# Mutating a nanobody against a Vallitalea head decoration protein

The target, head decoration protein from Vallitalea: MINLHNTIGEFVPDKLIADTQIPIRLEGIVLEKGQSVLKRGTLLGRKESDGLYKIVNKASSDGSQKPICVLTDDVDTGDDSAVKDVRTTAYLSGVFNQNALIIEGNGEPVDFKEELRDRSIYLENTK

The starting nanobody, numbered sequentially along the chain: QVQLVESGGGLVQPGGRLRLSCAASGFTFSIDLMQWYRQSPGTERELVAAISLYGDFIDYGDSVKGRFTISRDNAKTTVYLEMNSLKPEDTATYYCSALTFYGKYWGRGTQVTVSS

A model of the two together, with the target as the first chain:
């Protein structure tokens, strides 16, 4: 079992959100079990067969290869023995630092820049 | 300094009710999403409820939907969780969190124990 934050009450700032000029929209989602710990800033795609969300991997062919949202929180989805999918929240829109986004497999989040823009998810290169 | 302080936890019998509060102070920037999470020993922390700044997004975990109600008072910078029809499986430490431009802030938690 993994504790998703180290010290309760402690804040460690991040740079995921780059700008607030575009309204942030949020949605409840269900992450597929067995993806280990997914970090805040993970790009997520939705499986066509069951609507469960997975970390984006360009090599996937189940629909999850296409990013549609950004994970708001670190979430432990468990290992191979996991039995339950995990409800969480995701950003559906906003302006994000491309260097803080995460995908699985080959490629970079910036490779999805135009696809994400069509969904009102904008990438900036900020430090 | 920013701070989230939960209160309202306690011991209650099955079928009972509790109202949790989370007071946010020291924030000089907006809090886009306030959330309640809970965790029992030996389990993962799970999302219980979430409410956006203007209340236009509200979400609940499947196991609490219909029994718990989240609400938010922006003038007091406080979020509430009304918990009804409490069950032993609701026993957990309940944590408040605030999702902001700079990331996520967590409170220290309040214990809820549901037992006969």
């Amino acid at each position: 079992m993994i504790n998703l934050h180290n010290t309760i009450g402690e804040f460690v700032p991040d740079k995921l959100i780059a700008d607030t000029q575009i309204p942030i929209r949020l949605e409840g989602i269900v992450l597929e079990k067995g993806q280990s710990v997914l970090k805040r800033g993970t790009l997520l795609g939705r499986k066509e067969s069951d609507g469960l969300y997975k970390i984006v991997n360009k090599a996937s062919s189940d629909g999850s290869q296409k990013p549609i949202c950004v994970l708001t929180d670190d979430v432990d989805t468990g290992d191979d023995s996991a039995v339950k999918d995990v409800r969480t929240t995701a950003y559906l829109s906003g302006v994000f630092n491309q260097n803080a986004l995460i995908i699985e497999g080959n490629g970079e989040p910036v490779d999805f820049k135009e696809e994400l823009r069509d969904r009102s998810i904008y990438l900036e290169n900020t430090k | 300094q920013v701070q989230l302080v939960e209160s309202g936890g306690g011991l209650v019998q099955p079928g009972g009710r509790l109202r949790l509060s989370c007071a946010a102070s020291g924030f000089t920037f907006s809090i886009d999403l306030m959330q309640w999470y809970r965790q029992s020993p030996g389990t993962e922390r799970e999302l219980v409820a979430a409410i956006s700044l203007y209340g236009d997004f509200i979400d609940y975990g499947d196991s609490v939907k219909g029994r718990f109600t989240i609400s938010r008072d922006n003038a007091k910078t406080t979020v509430y969780l009304e918990m009804n029809s409490l069950k032993p499986e609701d026993t957990a430490t309940y944590y408040c969190s605030a999702l902001t431009f700079y990331g996520k802030y967590w409170g220290r938690g309040t214990q809820v124990t549901v037992s006969s």

All structures and binding effects here are a computer model's best guesses, and none was measured.

## Step 1: G103N

The binder's Gly103, in CDR3, lay in light contact with the target's Phe11, Asp14 and Arg40. Replacing it with asparagine was predicted to be deleterious. The variant could not be placed reliably, perhaps because this spot had little room for a side chain.

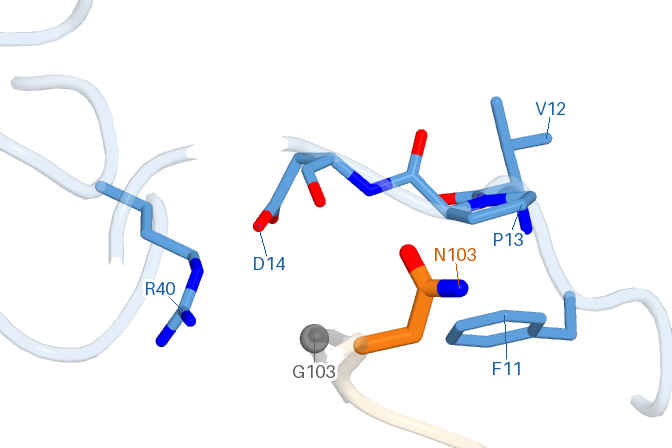
G103N overlaid on the parent's pose near target Phe11, Asp14 and Arg40, with the old residue gray, the new orange and the target blue. The close-ups each come from a single predicted structure, whose polar contacts are dashed; only those that persist from model to model count as bonds in the text.

## Step 2: G103M

The same glycine, beside the target's Phe11, became a flexible, nonpolar methionine. Computed binding went down. The pose was again uncertain, suggesting that asparagine's polarity had not been the whole problem.

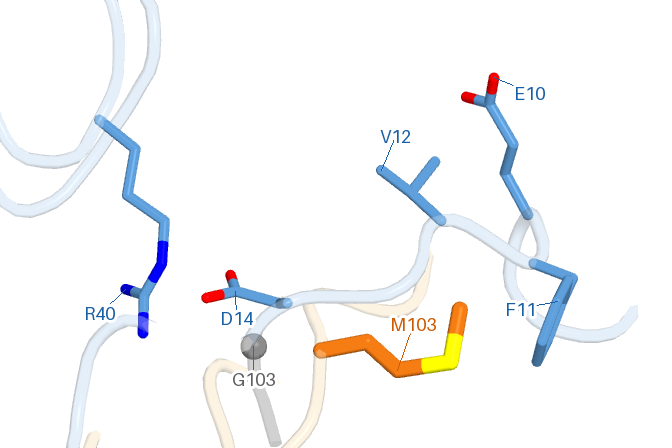
G103M with target Phe11, Asp14 and Arg40.

## Step 3: L53R and Y102L

The binder's Leu53, in CDR2, had no consistent target contact. Its Tyr102, in CDR3, rested against the target's Phe11 and formed a backbone-to-backbone hydrogen bond with Asp14. The double mutant ranked lower than the parent. No dependable pose emerged, and neither mutation could be blamed individually.

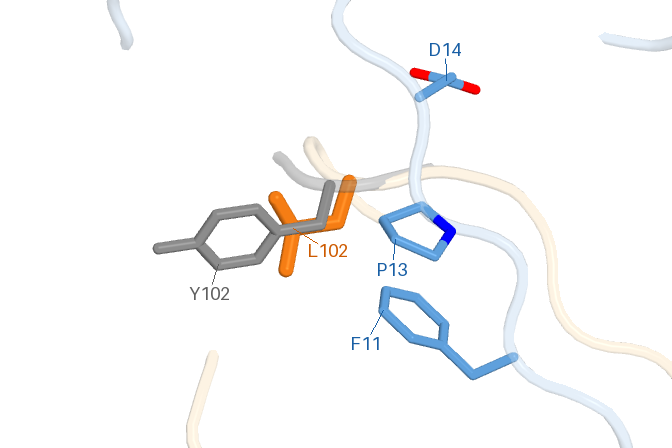
Y102L with target Phe11, Pro13 and Asp14.

## Step 4: G103I and Y105T

Two β-branched residues entered CDR3, replacing Gly103, which grazed the target's Phe11, and Tyr105, which leaned on it. The pair was predicted to be deleterious. Its placement was unclear, though the earlier steps suggested that losing the glycine could suffice to explain the drop.

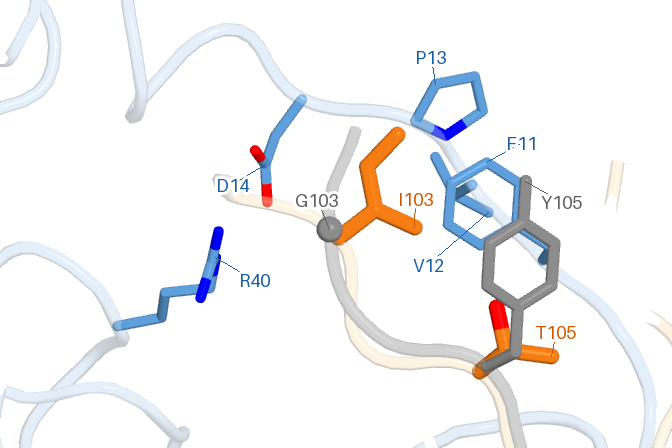
G103I and Y105T overlaid on the parent's pose near target Phe11, Asp14 and Arg40.

## Step 5: G103R

Arginine replaced the binder's Gly103, close to the target's acidic Asp14 and basic Arg40. This variant ranked lower, with no well-defined pose. Polar, nonpolar and charged replacements had all lost ground, so the loop probably needed glycine's small size or backbone freedom.

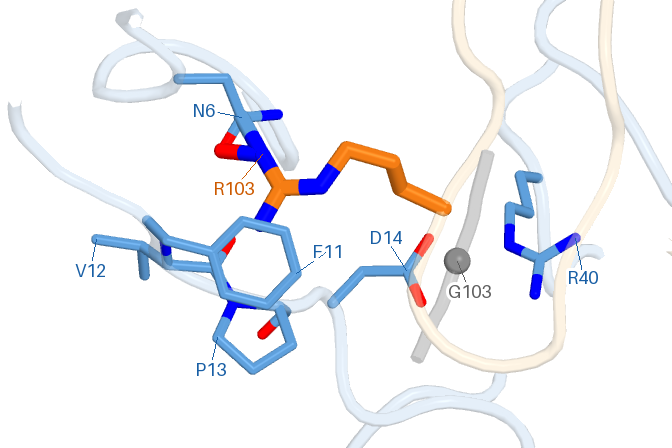
G103R with target Phe11, Asp14 and Arg40.

## Step 6: F29S and Y102R

The binder's Phe29, in CDR1, made no lasting target contact, whereas its Tyr102 met the target's Phe11 and Asp14. With serine and arginine in their places, computed binding went down. The complex was too uncertain for contacts to explain why.

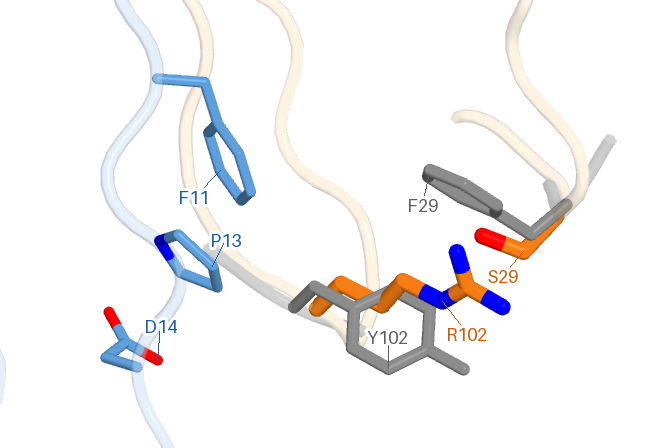
Y102R and F29S overlaid on the parent's pose near target Phe11, Pro13 and Asp14.

## Step 7: F101W

The binder's Phe101, in CDR3, lay along the target's loop from Ile17 to Thr20. Enlarging it to tryptophan was predicted to be deleterious. The model found no convincing pose, possibly because the broader ring fitted this loop poorly.

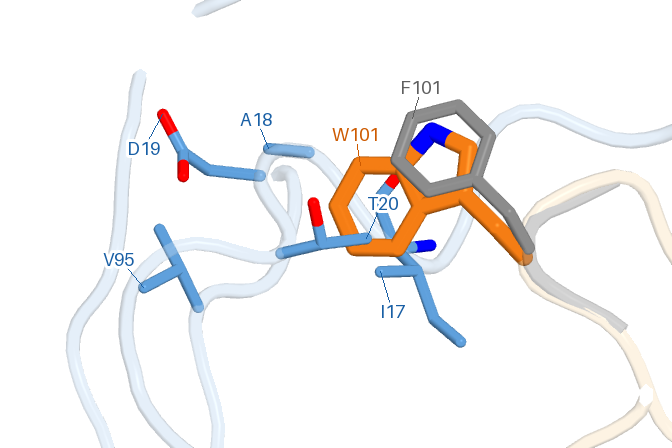
F101W overlaid on the parent's pose near target Ile17, Ala18, Asp19 and Thr20.

## Step 8: L99W

Tryptophan replaced the binder's Leu99, a CDR3 residue that sat against the target's Thr72 and Tyr91. Computed binding went up, and this variant became the parent.

Trp99 contacted the target's Asp14, Arg40 and Asp73 and hydrogen-bonded to Asp73, as the binder's Gln35 now also did. The binder's Leu33 lost contact with target Thr89, and its Lys104 no longer nestled against Asp73. Tryptophan probably suited this charged patch because it offers both a broad surface and a hydrogen-bond donor, which leucine lacks.

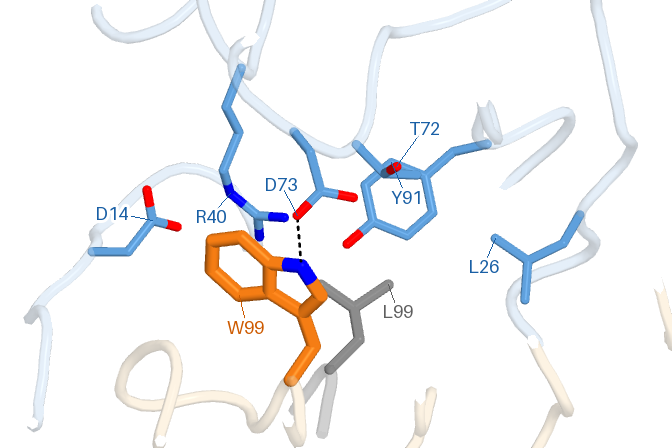
L99W with target Asp14, Arg40, Thr72, Asp73 and Tyr91.

## Step 9: L33I

The binder's Leu33, in CDR1, touched the target's Leu26. Its isomer isoleucine ranked far lower. No reliable pose remained, so shape presumably mattered here: isoleucine is similarly hydrophobic but branches closer to the backbone.

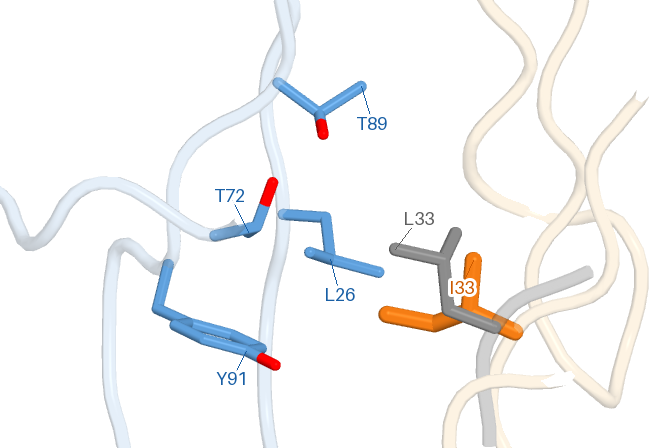
L33I overlaid on the parent's pose near target Leu26, Thr72, Thr89 and Tyr91.

## Step 10: D32I and Y105A

The binder's Asp32, in CDR1, only brushed the target's Ile24, while its Tyr105 rested on target Phe11. Together, the mutations were predicted to be beneficial, and both were carried forward.

Ile32 settled against Ile24, plausibly a better partner for that nonpolar side chain than a carboxylate. Ala105 only skimmed the target's Glu10 and Phe11, but the binder's Gln1 now reached Phe11. The binder's Asp59 also gained contact with target Gly28, and Trp99 hydrogen-bonded to the backbone of target Thr72. Neither mutation was tested alone, so the credit could not be divided.

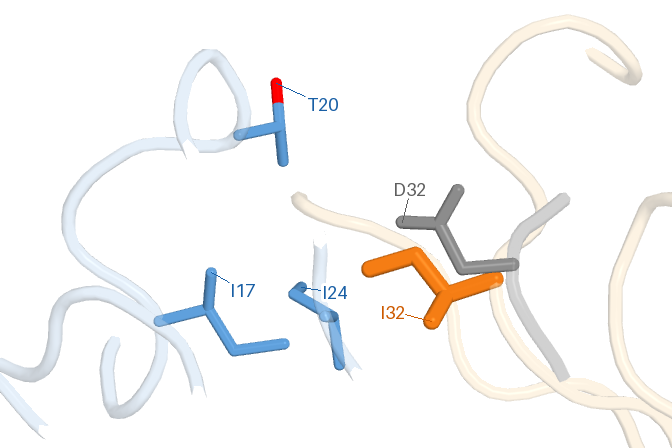
D32I with target Ile17, Thr20 and Ile24.

## Step 11: Y102K

Lysine replaced the binder's Tyr102, which still lay against the target's Phe11 and shared a backbone hydrogen bond with Asp14. The variant ranked higher and became the new parent.

Lys102 kept the backbone bond but gave up Phe11, and the binder's Phe101 lost contact with target Ala18 and Asp19. These contacts did not explain the gain. A positive charge near Asp14 may have helped, although no salt bridge appeared and arginine had ranked lower alongside F29S in an earlier parent.

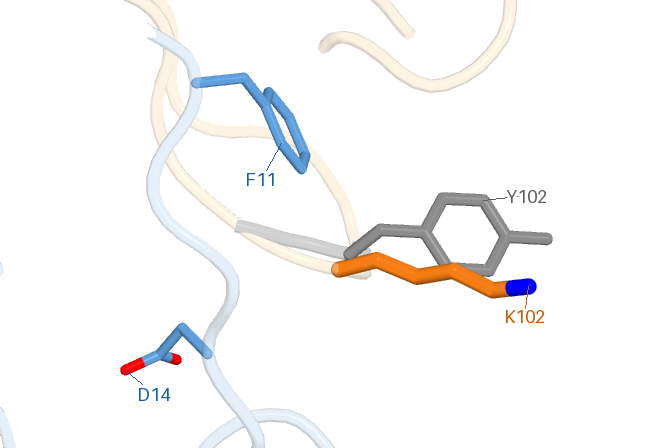
Y102K with target Phe11 and Asp14.

## Step 12: K102E

This mutation reversed the charge of the binder's Lys102, whose backbone was bonded to the target's Asp14. Computed binding went down sharply. Glu102 retained that bond, which pointed to the side chain as the cause, most likely through repulsion from Asp14.

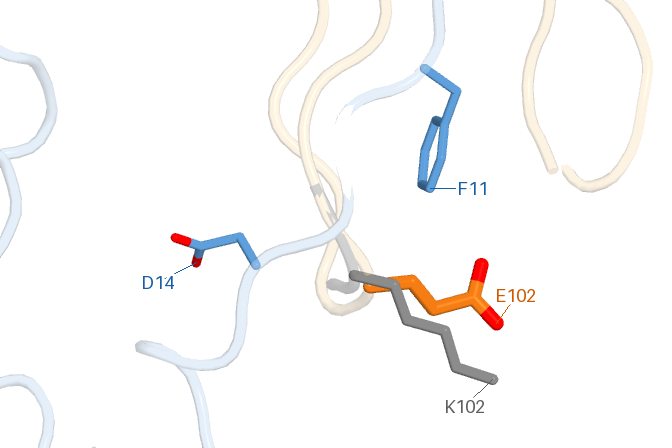
K102E with target Phe11 and Asp14.

## Step 13: A50V and K102E

The same reversal beside the target's Asp14 was combined with valine at the binder's Ala50, a CDR2 residue just within reach of target Thr89. The combination was predicted to be deleterious, though less so than K102E alone.

Val50 remained a marginal contact, and the binder's Gln35 lost its hydrogen bond to Thr89. Glu102 kept its backbone bond and now touched target Phe11. Valine may have softened the penalty, but the contacts gave no clear reason.

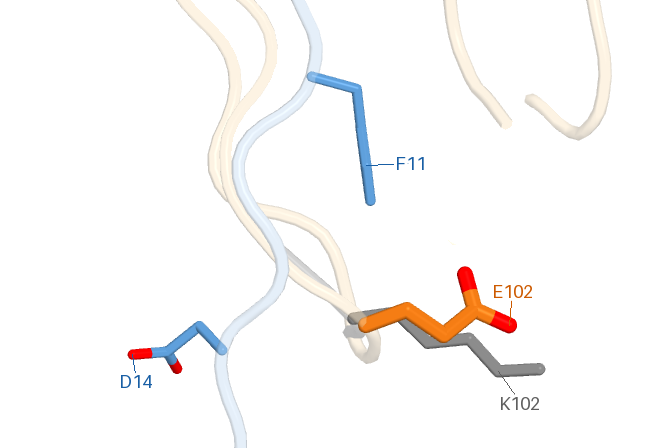
K102E with target Phe11 and Asp14.

## Step 14: F29S and F101R

The binder's Phe29 had no regular target partner, and its Phe101 now rested on target Thr20. Changing them to serine and arginine was predicted to be neutral, and the parent was kept.

Ser29 likewise made no steady contact. Arg101 lay against the target's Ile17 and Thr20 and hydrogen-bonded to the backbone of Ala18. Its long chain and polar tip apparently could stand in for the ring, at least in this pairing.

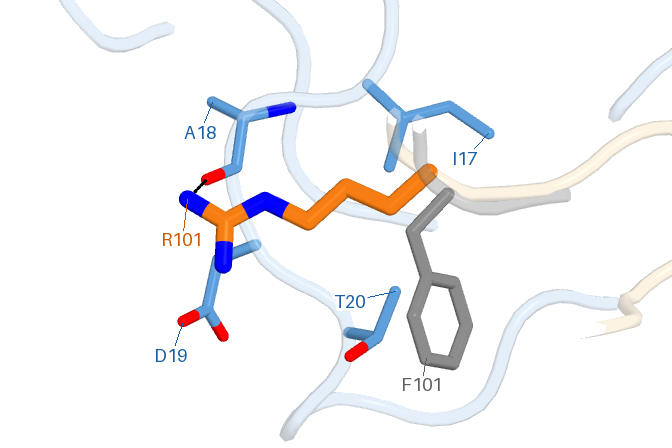
F101R with target Ile17, Ala18, Asp19 and Thr20.

## Step 15: D59Q

The binder's Asp59, in CDR2, touched the target's Gly28 and formed a salt bridge with Arg87. Glutamine there was predicted to be strongly deleterious. The pose became unreliable, probably because a longer, uncharged amide could not replace the ion pair.

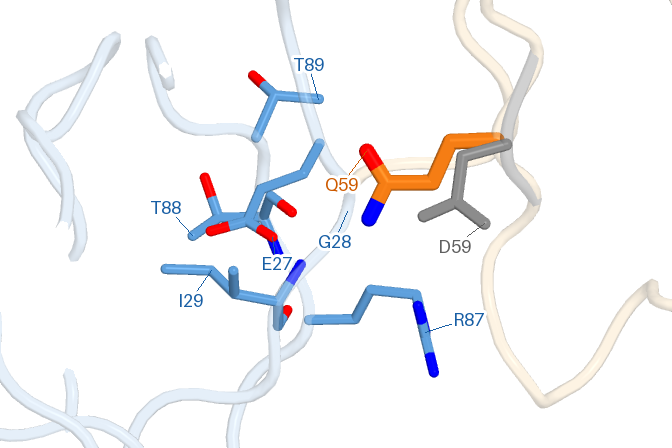
D59Q overlaid on the parent's pose near target Gly28 and Arg87.

## Step 16: F101L and K104D

The binder's Phe101 contacted the target's Thr20, while its Lys104, also in CDR3, made a backbone hydrogen bond with target Val12 and a salt bridge with Asp73. The double mutant ranked far lower and could not be positioned with confidence. Putting an acid beside Asp73 was a plausible cause, but the leucine may also have contributed.

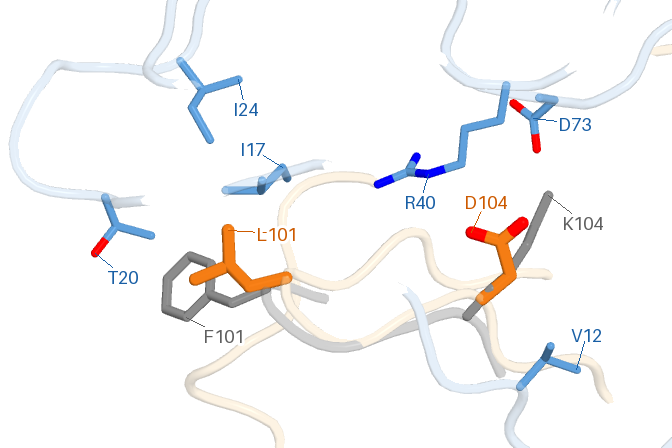
F101L and K104D overlaid on the parent's pose near target Val12, Thr20 and Asp73.

## The final design and what this target wants

The best design came from step 11 and carried D32I, L99W, Y102K and Y105A. It ranked far higher than the start, with a confidently predicted interface.

Its sequence: QVQLVESGGGLVQPGGRLRLSCAASGFTFSIILMQWYRQSPGTERELVAAISLYGDFIDYGDSVKGRFTISRDNAKTTVYLEMNSLKPEDTATYYCSAWTFKGKAWGRGTQVTVSS

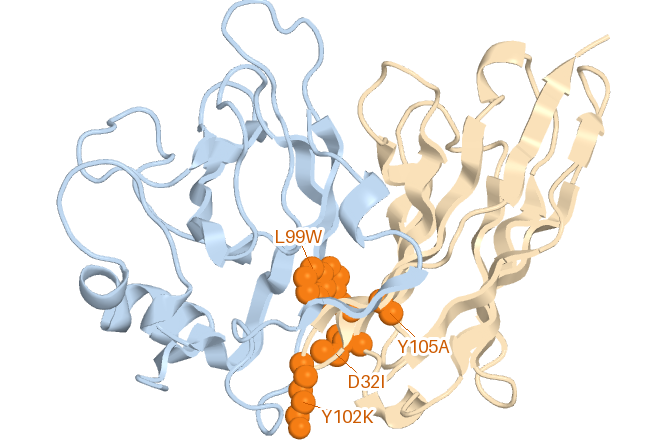
The whole final complex, with the target pale blue, the binder pale orange and side chains that differ from the start as orange spheres.

The predictions favored a binder that complemented the target's charges. The target's Asp73 was served by the binder's Lys104 and by hydrogen bonds from Gln35, Tyr37 and the large Trp99 side chain. The target's Arg87 paired with the binder's acidic Asp59 and Asp62. Beside target Asp14, lysine was the preferred residue at binder position 102.

Nonpolar contacts depended on shape. The binder's Leu33 and Phe57 covered target Leu26, and Ile32, favored together with Ala105, met target Ile24. Binder position 101 accommodated phenylalanine or, alongside F29S, arginine. Backbone hydrogen bonds tied binder residues 102, 104, 106 and 107 to the target's stretch from Gly9 to Asp14, and glycine was preferred at 103.

The predictions argued against a side chain at binder position 103, isoleucine at 33, tryptophan at 101, loss of the acid at 59, and an acid at 102 or, less certainly, at 104.